The target was the bacterial nitrogen regulatory protein P-II.

Target sequence: MQDIRKVEIIIDTFHVQDALDILDQVKVSGYTVIKDTSGKGDRGIYCSDLDCNFTSSYIMTVCINEKQLDLLVELITPLLKKVGGMCLVGDAKWVIH

Starting nanobody, numbered sequentially along the chain: QVQLVESGGGLVQPGGSLRLSCAASGIDIRDDLVGWYRQAPGKQRELVARSLPGGLKFYADSVKGRFTISRDNDKSTVYLQMNSLKPEDTAVYYCNIYDYDEDTGDFDESWGQGTQVTVSS

Computed backbone of the complex, before any changes:
């Protein structure tokens, strides 16, 4: 098993492509997108507004390398500050076959 | 061997303009993420502008509409046009390049030595 950094991004579905463009530029090996999720956060990003017909999307990717991760965080942070959302970085083990 | 050399800094009055240049040697910047950072006395280094290979550009909120990053890939040179300068823009400005290394699967990060920009009346 290989140690990796799992990166999870929650962002307004309208802005998913902006996040994916960043992931492509920092050369992540791949990602998974789950569109049109619902939820409620402390700040109400998903469903804090009961009138919202807008959804958020969940993006998961992995970073093996620390400079790759640093660059991803540098670029995603201003996007999330502008449009709302969150980015979590966690330690994980990648099972390779 | 990669070397980055910034130039174009100096003393300027508020409202003035400067154009910073960063000459990169030993590297082809065509597919690189290039950028400018700055560090004011007593503050942490902060991103000012980033240019991606595909033409996307990112700017700090404090400089949007006033600063423009550009590049000349044929000359391996990165530029920062700074207009409507304010005293708050006083800092050492650093050129930065991330180059993807397919052999390691990570980025190589390069920095210049910096050029001083001072905005004062």
């Amino acid at each position: 098993m290989q140690d990796i950094r799992k990166v999870e991004i929650i962002i307004d579905t309208f802005h998913v492509q902006d996040a994916l463009d960043i992931l492509d530029q920092v050369k992540v090996s791949g990602y998974t997108v789950i569109k049109d999720t619902s939820g409620k956060g402390d700040r109400g990003i998903y469903c804090s507004d009961l009138d919202c017909n807008f959804t958020s999307s969940y993006i998961m990717t992995v970073c093996i390398n620390e400079k790759q991760l640093d660059l991803l965080v540098e670029l995603i942070t201003p996007l999330l500050k502008k449009v709302g959302g969150m980015c979590l970085v966690g330690d994980a083990k990648w099972v390779i076959h | 061997q990669v070397q980055l050399v910034e130039s174009g800094g100096g003393l300027v009055q508020p409202g003035g303009s400067l154009r910073l240049s960063c000459a990169a040697s030993g590297i082809d910047i065509r597919d690189d993420l290039v950028g400018w950072y700055r560090q004011a006395p007593g503050k942490q280094r902060e991103l000012v502008a980033r240019s991606l290979p595909g033409g996307l550009k990112f700017y700090a909120d404090s400089v949007k509409g006033r600063f423009t990053i550009s590049r000349d890939n044929d000359k391996s040179t990165v530029y920062l046009q700074m207009n409507s300068l304010k005293p708050e823009d006083t800092a050492v400005y650093y050129c930065n390049i991330y180059d993807y290394d397919e052999d390691t699967g990570d980025f190589d990060e390069s920095w210049g030595q910096g050029t001083q920009v001072t905005v004062s009346s």

All structures and binding effects were computed rather than measured, and could be mistaken.

The first trial applied L56I+F107M to the starting design, the initial baseline, and the predicted affinity was compromised. The binder's Phe107, in CDR3, had rested against target Val26, Lys27, Gln68 and Leu71, while Leu56 in CDR2 only grazed target Asp21. The variant could not be placed reliably. Flexible methionine may have filled the ring's site poorly, although the two mutations were not separated.

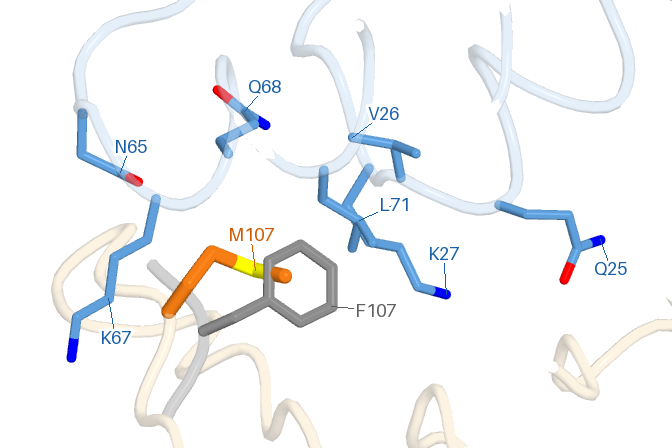
F107M near target Val26, Lys27, Gln68 and Leu71, with the old side chain gray, the new one orange and target residues blue. Each close-up shows one of several predicted models, with close polar atoms joined by dashes; the description keeps to bonds found in a majority of the models.

The L52N+G105Y variant was expected to bind the target worse. Binder Leu52 in CDR2 had lain against target Gln25 and Leu75, and the backbone of Gly105 in CDR3 had hydrogen-bonded to target Asn65. No dependable complex emerged, but polar asparagine would be a poor partner for Leu75, and tyrosine could have altered the loop around 105.

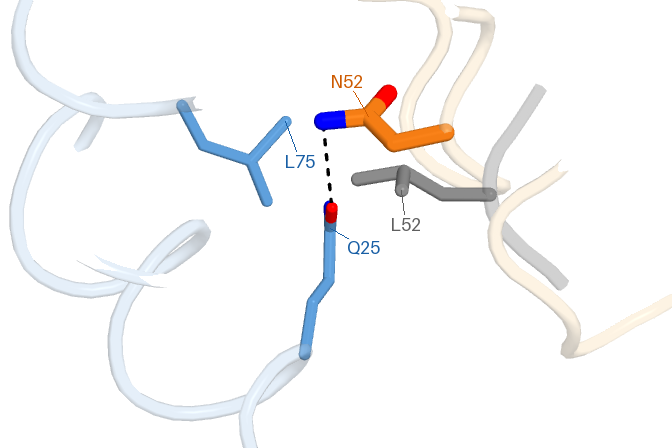
L52N beside target Gln25 and Leu75.

Model output for Y98A+E102T indicated severely impaired binding. Both positions lay in CDR3, where Tyr98 had contacted target Leu71 and Glu102 had no consistent partner. The variant's position was uncertain. Cutting tyrosine back to a methyl group plausibly left a gap at the interface.

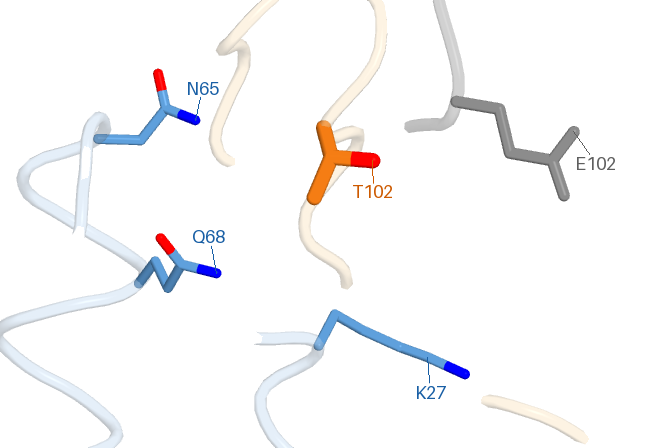
E102T overlaid on the baseline pose, with target Lys27, Asn65 and Gln68.

The predicted affinity of L56F+F107I was heavily compromised. This pair put a ring at the peripheral binder position 56 and a β-branched side chain where Phe107 had spanned target Val26, Lys27, Gln68 and Leu71. Without a trustworthy structure, crowding at one site could not be distinguished from lost contact at the other.

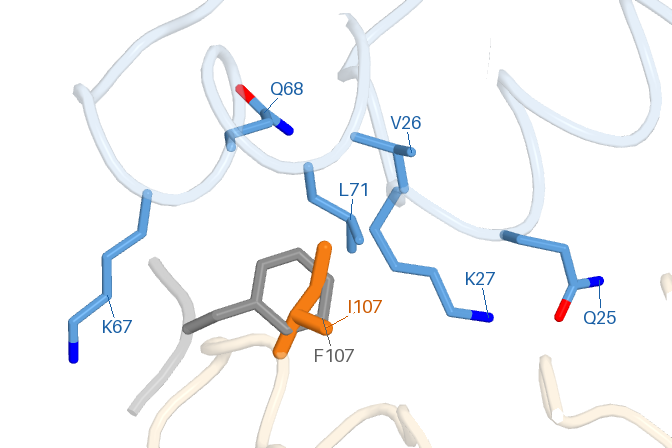
F107I among target Val26, Lys27, Gln68 and Leu71.

The L52I+D106N+F107W+E109P variant was expected to bind much worse. In the baseline CDR3, Asp106 had touched target Asn65 and hydrogen-bonded to the Gln68 backbone, and Glu109 had lain against target Lys67. The mutations removed both negative charges near that lysine, enlarged the ring at 107, constrained the backbone with proline and shifted the branch point at 52. Any of these could have contributed, and no binding mode was established.

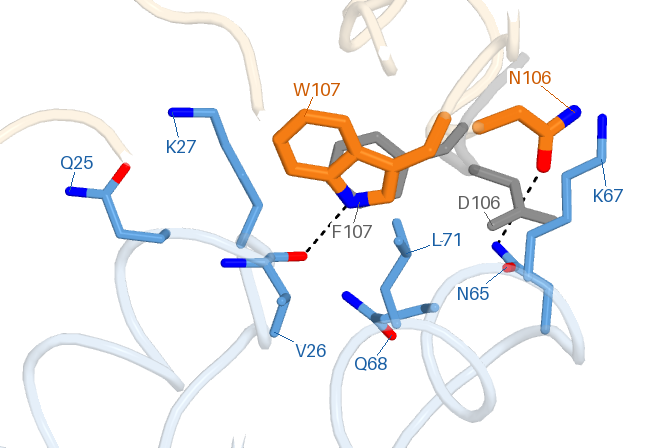
F107W and D106N near target Asn65, Lys67, Gln68 and Leu71.

For L33D+F58L+G105I+F107L, the model indicated strongly impaired binding. Binder Leu33 in CDR1 had contacted target Leu71, and Phe58 in CDR2 had covered target Ile22 and Leu75. Placement was again unreliable. A carboxylate facing leucine, smaller side chains at 58 and 107, and a stiffer backbone at 105 were all possible costs.

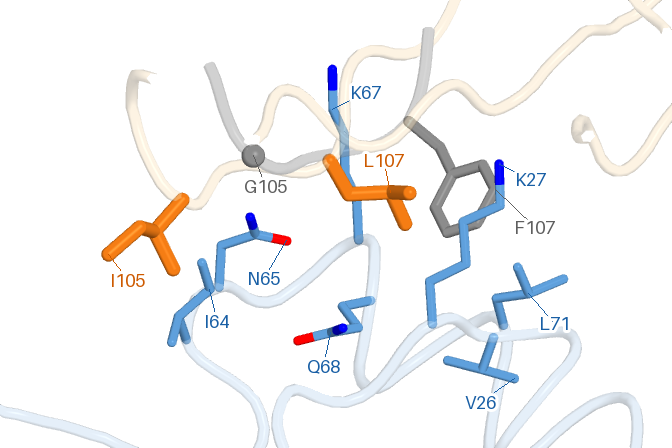
F107L and G105I near target Val26, Asn65, Gln68 and Leu71.

With Y100D+F107V, computed affinity was sharply reduced. The pair removed the CDR3 rings of Tyr100, which had leaned on target Lys27, and of neighbouring Phe107. Aspartate might in principle have paired with the lysine, but no credible complex supported this. Losing both rings together may have left the loop too little contact surface.

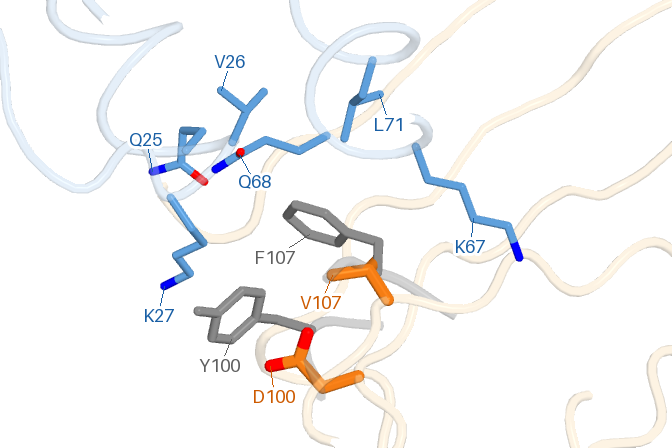
F107V and Y100D overlaid on the baseline pose, with target Val26, Lys27, Gln68 and Leu71.

The L52F+D106T variant was predicted to bind less well. Phenylalanine kept binder position 52 hydrophobic but added bulk beside target Gln25 and Leu75, while threonine replaced the aspartate that had engaged target Asn65 and Gln68. The new contacts were unresolved, so a poor steric fit at 52 remained only one possibility.

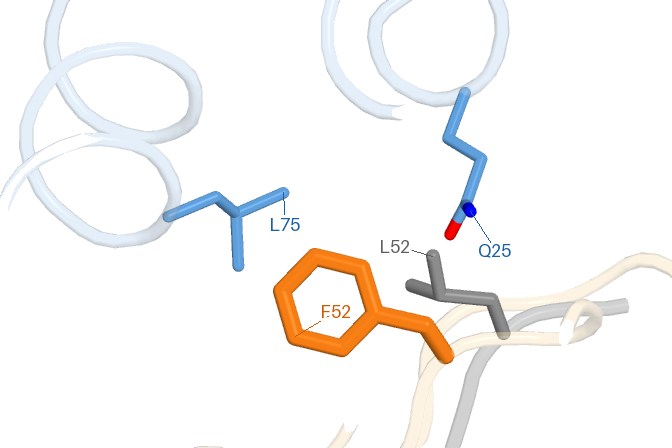
L52F beside target Gln25 and Leu75.

Model output for G54R+F107H showed greatly impaired binding. Gly54 in CDR2 had only brushed target Gln25, so arginine introduced a long, charged chain close to the target surface. Histidine kept a ring at 107, but a more polar one, presumably less suited to target Val26 and Leu71. The prediction did not settle on an arrangement that could test either idea.

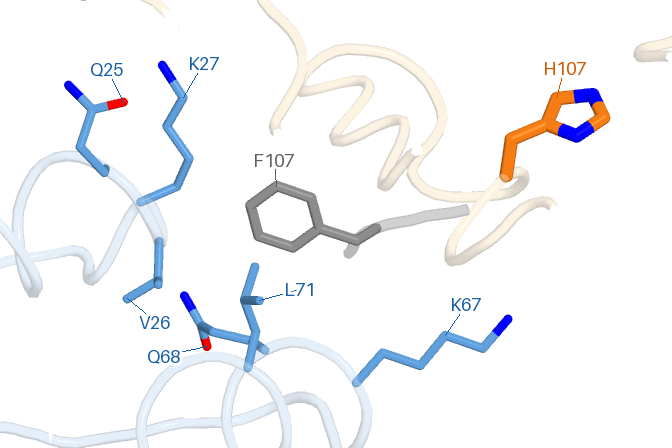
F107H overlaid on the baseline pose, with target Val26, Lys27, Gln68 and Leu71.

The predicted affinity of P53Y+G105M was essentially unaltered. Whereas Pro53 in CDR2 had scarcely reached target Gln25, Tyr53 formed a backbone hydrogen bond to it and lay against Gln25 and Lys27. Met105, however, lost the bond to target Asn65. Binder Phe58 traded target Ile22 and Leu75 for Pro78, and binder Leu33 left target Leu71. Gains and losses apparently cancelled, and the starting design remained the baseline.

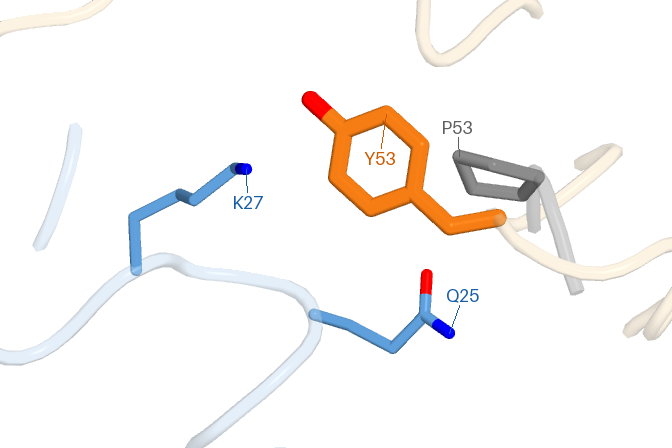
P53Y beside target Gln25 and Lys27.

The P53S+Y98R variant was expected to bind the target better, and it became the baseline. Ser53 hydrogen-bonded to target Gln25 through both backbone and side chain, consistent with serine offering a backbone NH and a hydroxyl that proline lacks. Arg98 exchanged the tyrosine's contact with target Leu71 for a salt bridge to Glu74, an acid already paired with binder Arg50.

The surrounding interface also shifted. The backbone of binder Asp31 bonded to target Gln25, and binder Leu33 moved from target Leu71 to Gln25 and Leu75, while framework residues Tyr37 and Leu47 lost contact with Glu74. The new polar pairings seemed to outweigh these losses, though neither mutation could be credited alone.

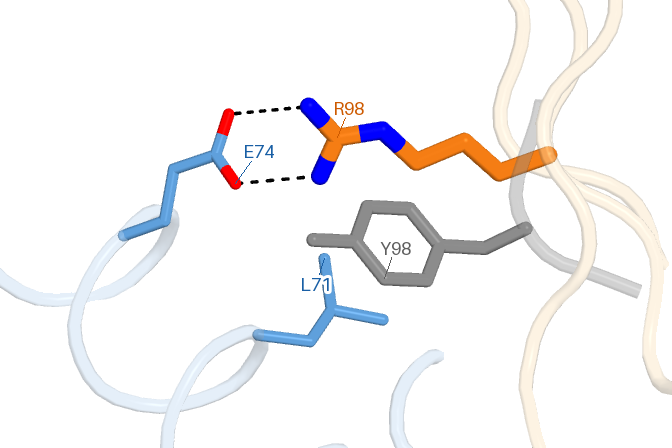
Y98R beside target Leu71 and Glu74.

For D32L+F107V, the model indicated greatly improved binding, and both mutations were carried forward. Leu32 in CDR1 only skimmed target Gln25, as the aspartate had, so its contacts explained little. Phe107 had by now contacted just Gln68 and Leu71, and Val107 lay against target Lys67 instead. Binder Asp99 gained a salt bridge to target Lys27, and binder Tyr100 gained a backbone hydrogen bond to Lys27 and contact with Gln68.

The smaller valine may have let CDR3 settle differently. F107V had earlier accompanied a large predicted loss, but on the starting design and together with Y100D, so its value may have depended on keeping the ring at 100 or on the revised interface.

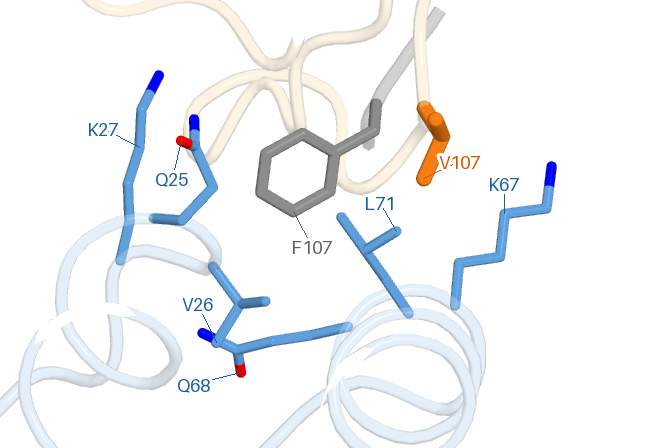
F107V near target Lys27, Lys67, Gln68 and Leu71.

Predicted affinity for L33R+L52S+L56K+G105K was severely compromised. In this baseline, binder Leu33 met target Gln25 and Leu75, Leu52 met Ile22 and Gln25, and Leu56 met Asp18 and Ile22. Making these leucines polar or charged probably removed the nonpolar cover over Ile22 and Leu75, while Lys105 added a positive charge near target Lys67. No reliable structure was obtained.

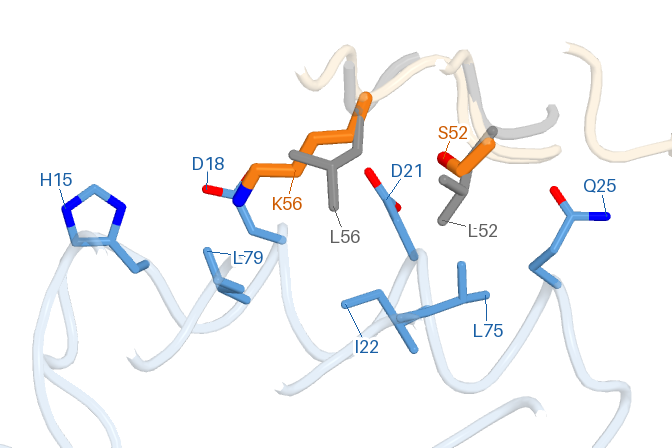
L52S and L56K overlaid on the baseline pose, with target Asp18, Ile22, Gln25 and Leu75.

The S53P+F58W+Y100S+G105K variant was predicted to bind far worse. Restoring proline removed the donors with which binder Ser53 had engaged target Gln25. Serine at 100 gave up the ring that had lain across target Lys27, Asn65 and Gln68, tryptophan added bulk where Phe58 now met target Pro78 and Leu79, and lysine again replaced Gly105. With the docking uncertain, the loss could not be apportioned.

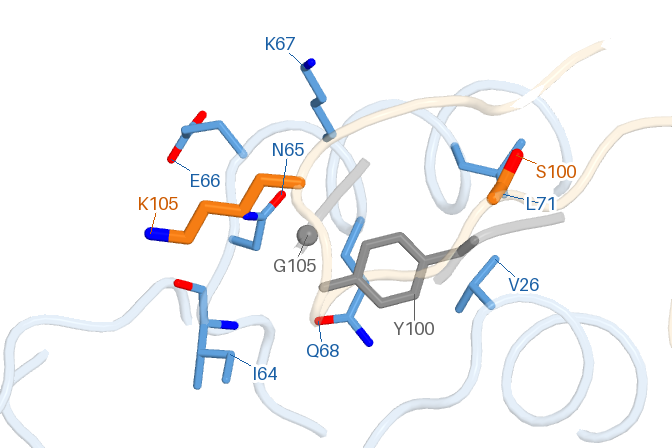
Y100S and G105K overlaid on the baseline pose, with target Asn65, Lys67 and Gln68.

Model output for Y100R+G105L pointed to markedly impaired binding. Arginine replaced the binder's ring with a positive charge between target Lys27 and Lys67, where repulsion was plausible. Leucine may also have disturbed the backbone bond from 105 to target Asn65, as methionine apparently had. The variant's own contacts could not be determined.

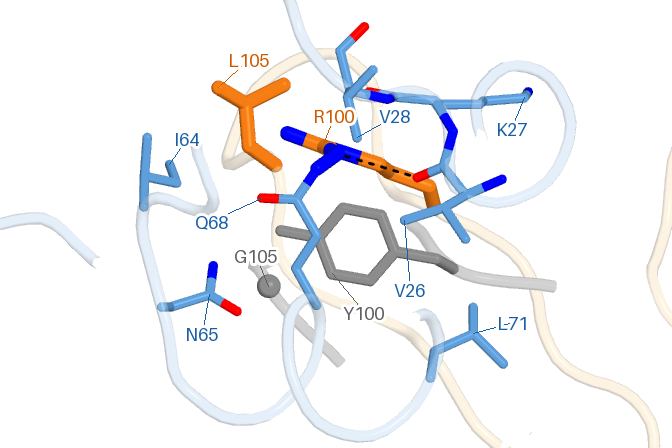
Y100R and G105L near target Lys27, Asn65 and Gln68.

With G54S+D99E+Y100F+E102V, computed affinity was improved, and this variant became the baseline. Ser54 contacted and hydrogen-bonded to target Asp21, which glycine had hardly reached, and binder Leu52 also gained contact with Asp21. The longer Glu99 kept the salt bridge to target Lys27 and additionally lay along that side chain. Val102 gave up the glutamate's salt bridge to Lys27 but stayed in contact with it.

Phe100 retained the backbone bond to Lys27, and it now rested on target Ile64 and Lys67 as well as Asn65 and Gln68, rather than on Lys27. The tyrosine hydroxyl thus appeared dispensable, although no single mutation was shown to cause the gain.

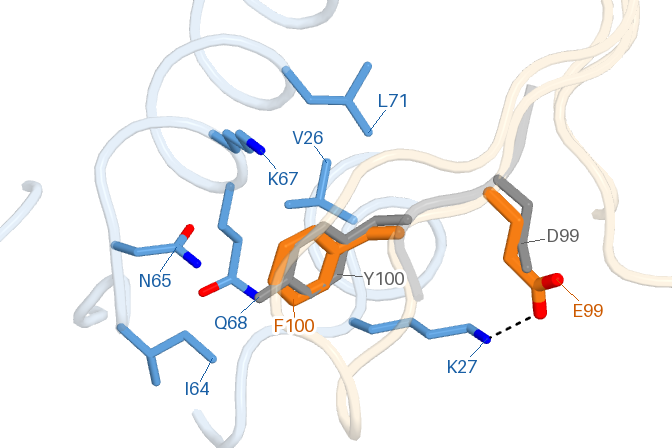
Y100F and D99E near target Lys27, Ile64, Asn65, Lys67 and Gln68.

The L52E+V102I variant was predicted to bind much worse. Binder Leu52 had sat against target Asp21, Ile22 and Gln25, so glutamate placed a negative charge beside both an acid and a hydrophobic side chain. This seemed a likelier cause than the extra carbon at 102 next to target Lys27, but the complex was too uncertain to confirm it.

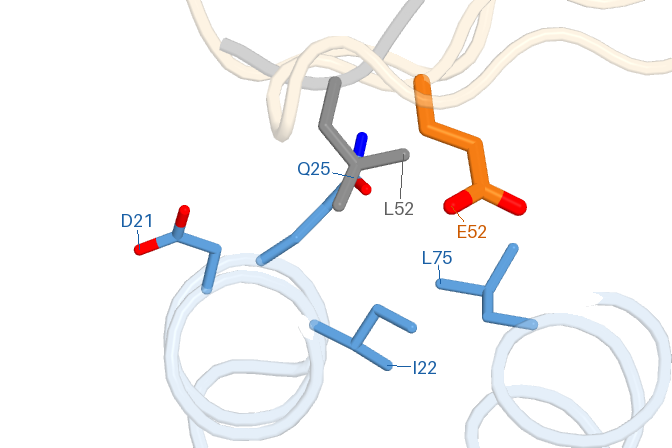
L52E beside target Asp21, Ile22 and Gln25.

For F58Y+F100Q, the model indicated impaired binding. Tyr58 kept contact with target Pro78 but lost Leu79. Gln100 hydrogen-bonded to the backbone of target Val26 and touched Val26 and Lys27, leaving the Ile64, Asn65, Lys67 and Gln68 surface that the ring had covered. The salt bridges from binder Glu99 to target Lys27 and from binder Asp106 to target Lys67 were both lost. A new hydrogen bond from Asp106 to Asn65, and contacts from binder Arg98 and Val107 to target Leu71, apparently did not compensate.

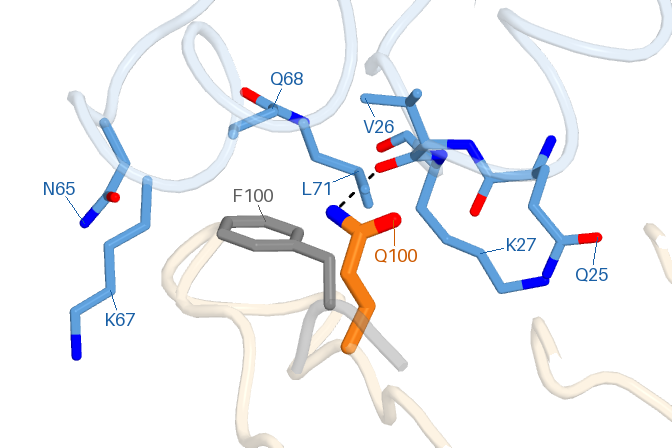
F100Q near target Val26, Lys27, Asn65, Lys67 and Gln68.

The best design overall therefore carried D32L+P53S+G54S+Y98R+D99E+Y100F+E102V+F107V. Its interface was modelled with confidence, and it was predicted to bind far better than the starting design.

Final sequence: QVQLVESGGGLVQPGGSLRLSCAASGIDIRDLLVGWYRQAPGKQRELVARSLSSGLKFYADSVKGRFTISRDNDKSTVYLQMNSLKPEDTAVYYCNIREFDVDTGDVDESWGQGTQVTVSS

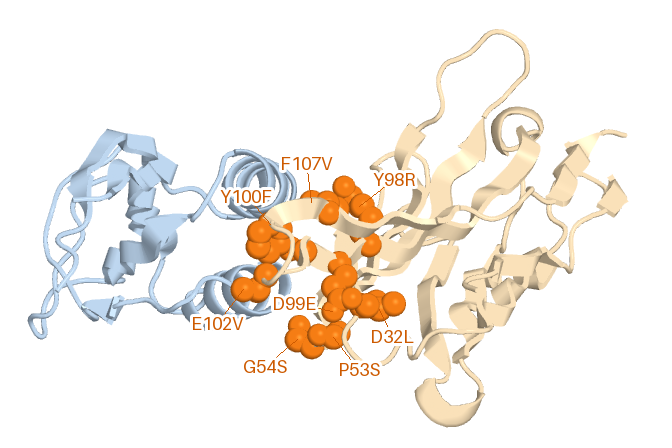
The final complex, with the target pale blue, the binder pale orange and side chains differing from the start as orange spheres.

Taken together, the predictions favored a binder that combined nonpolar cover of the target's helices with matched polar groups around it. Leucines at binder positions 33, 52 and 56 covered target Ile22 and Leu75, and Phe58 covered Pro78 and Leu79. Small hydroxyl side chains at 53 and 54 supplied hydrogen bonds to target Gln25 and Asp21. Binder Arg50 and Arg98 paired with target Glu74, while acids at 99 and 106 paired with target Lys27 and Lys67. In CDR3, the predictions favored an aromatic ring at 100 against target Ile64, Asn65, Lys67 and Gln68, accompanied by compact valines at 102 and 107 and by Gly105 bonding to Asn65.

The predictions disfavored polar or charged replacements for the interface leucines, loss of the ring at 100 and a return to proline at 53. No variant that replaced Leu52 or Gly105 was predicted to bind better. Because every trial combined mutations, these preferences remained inferences about individual positions.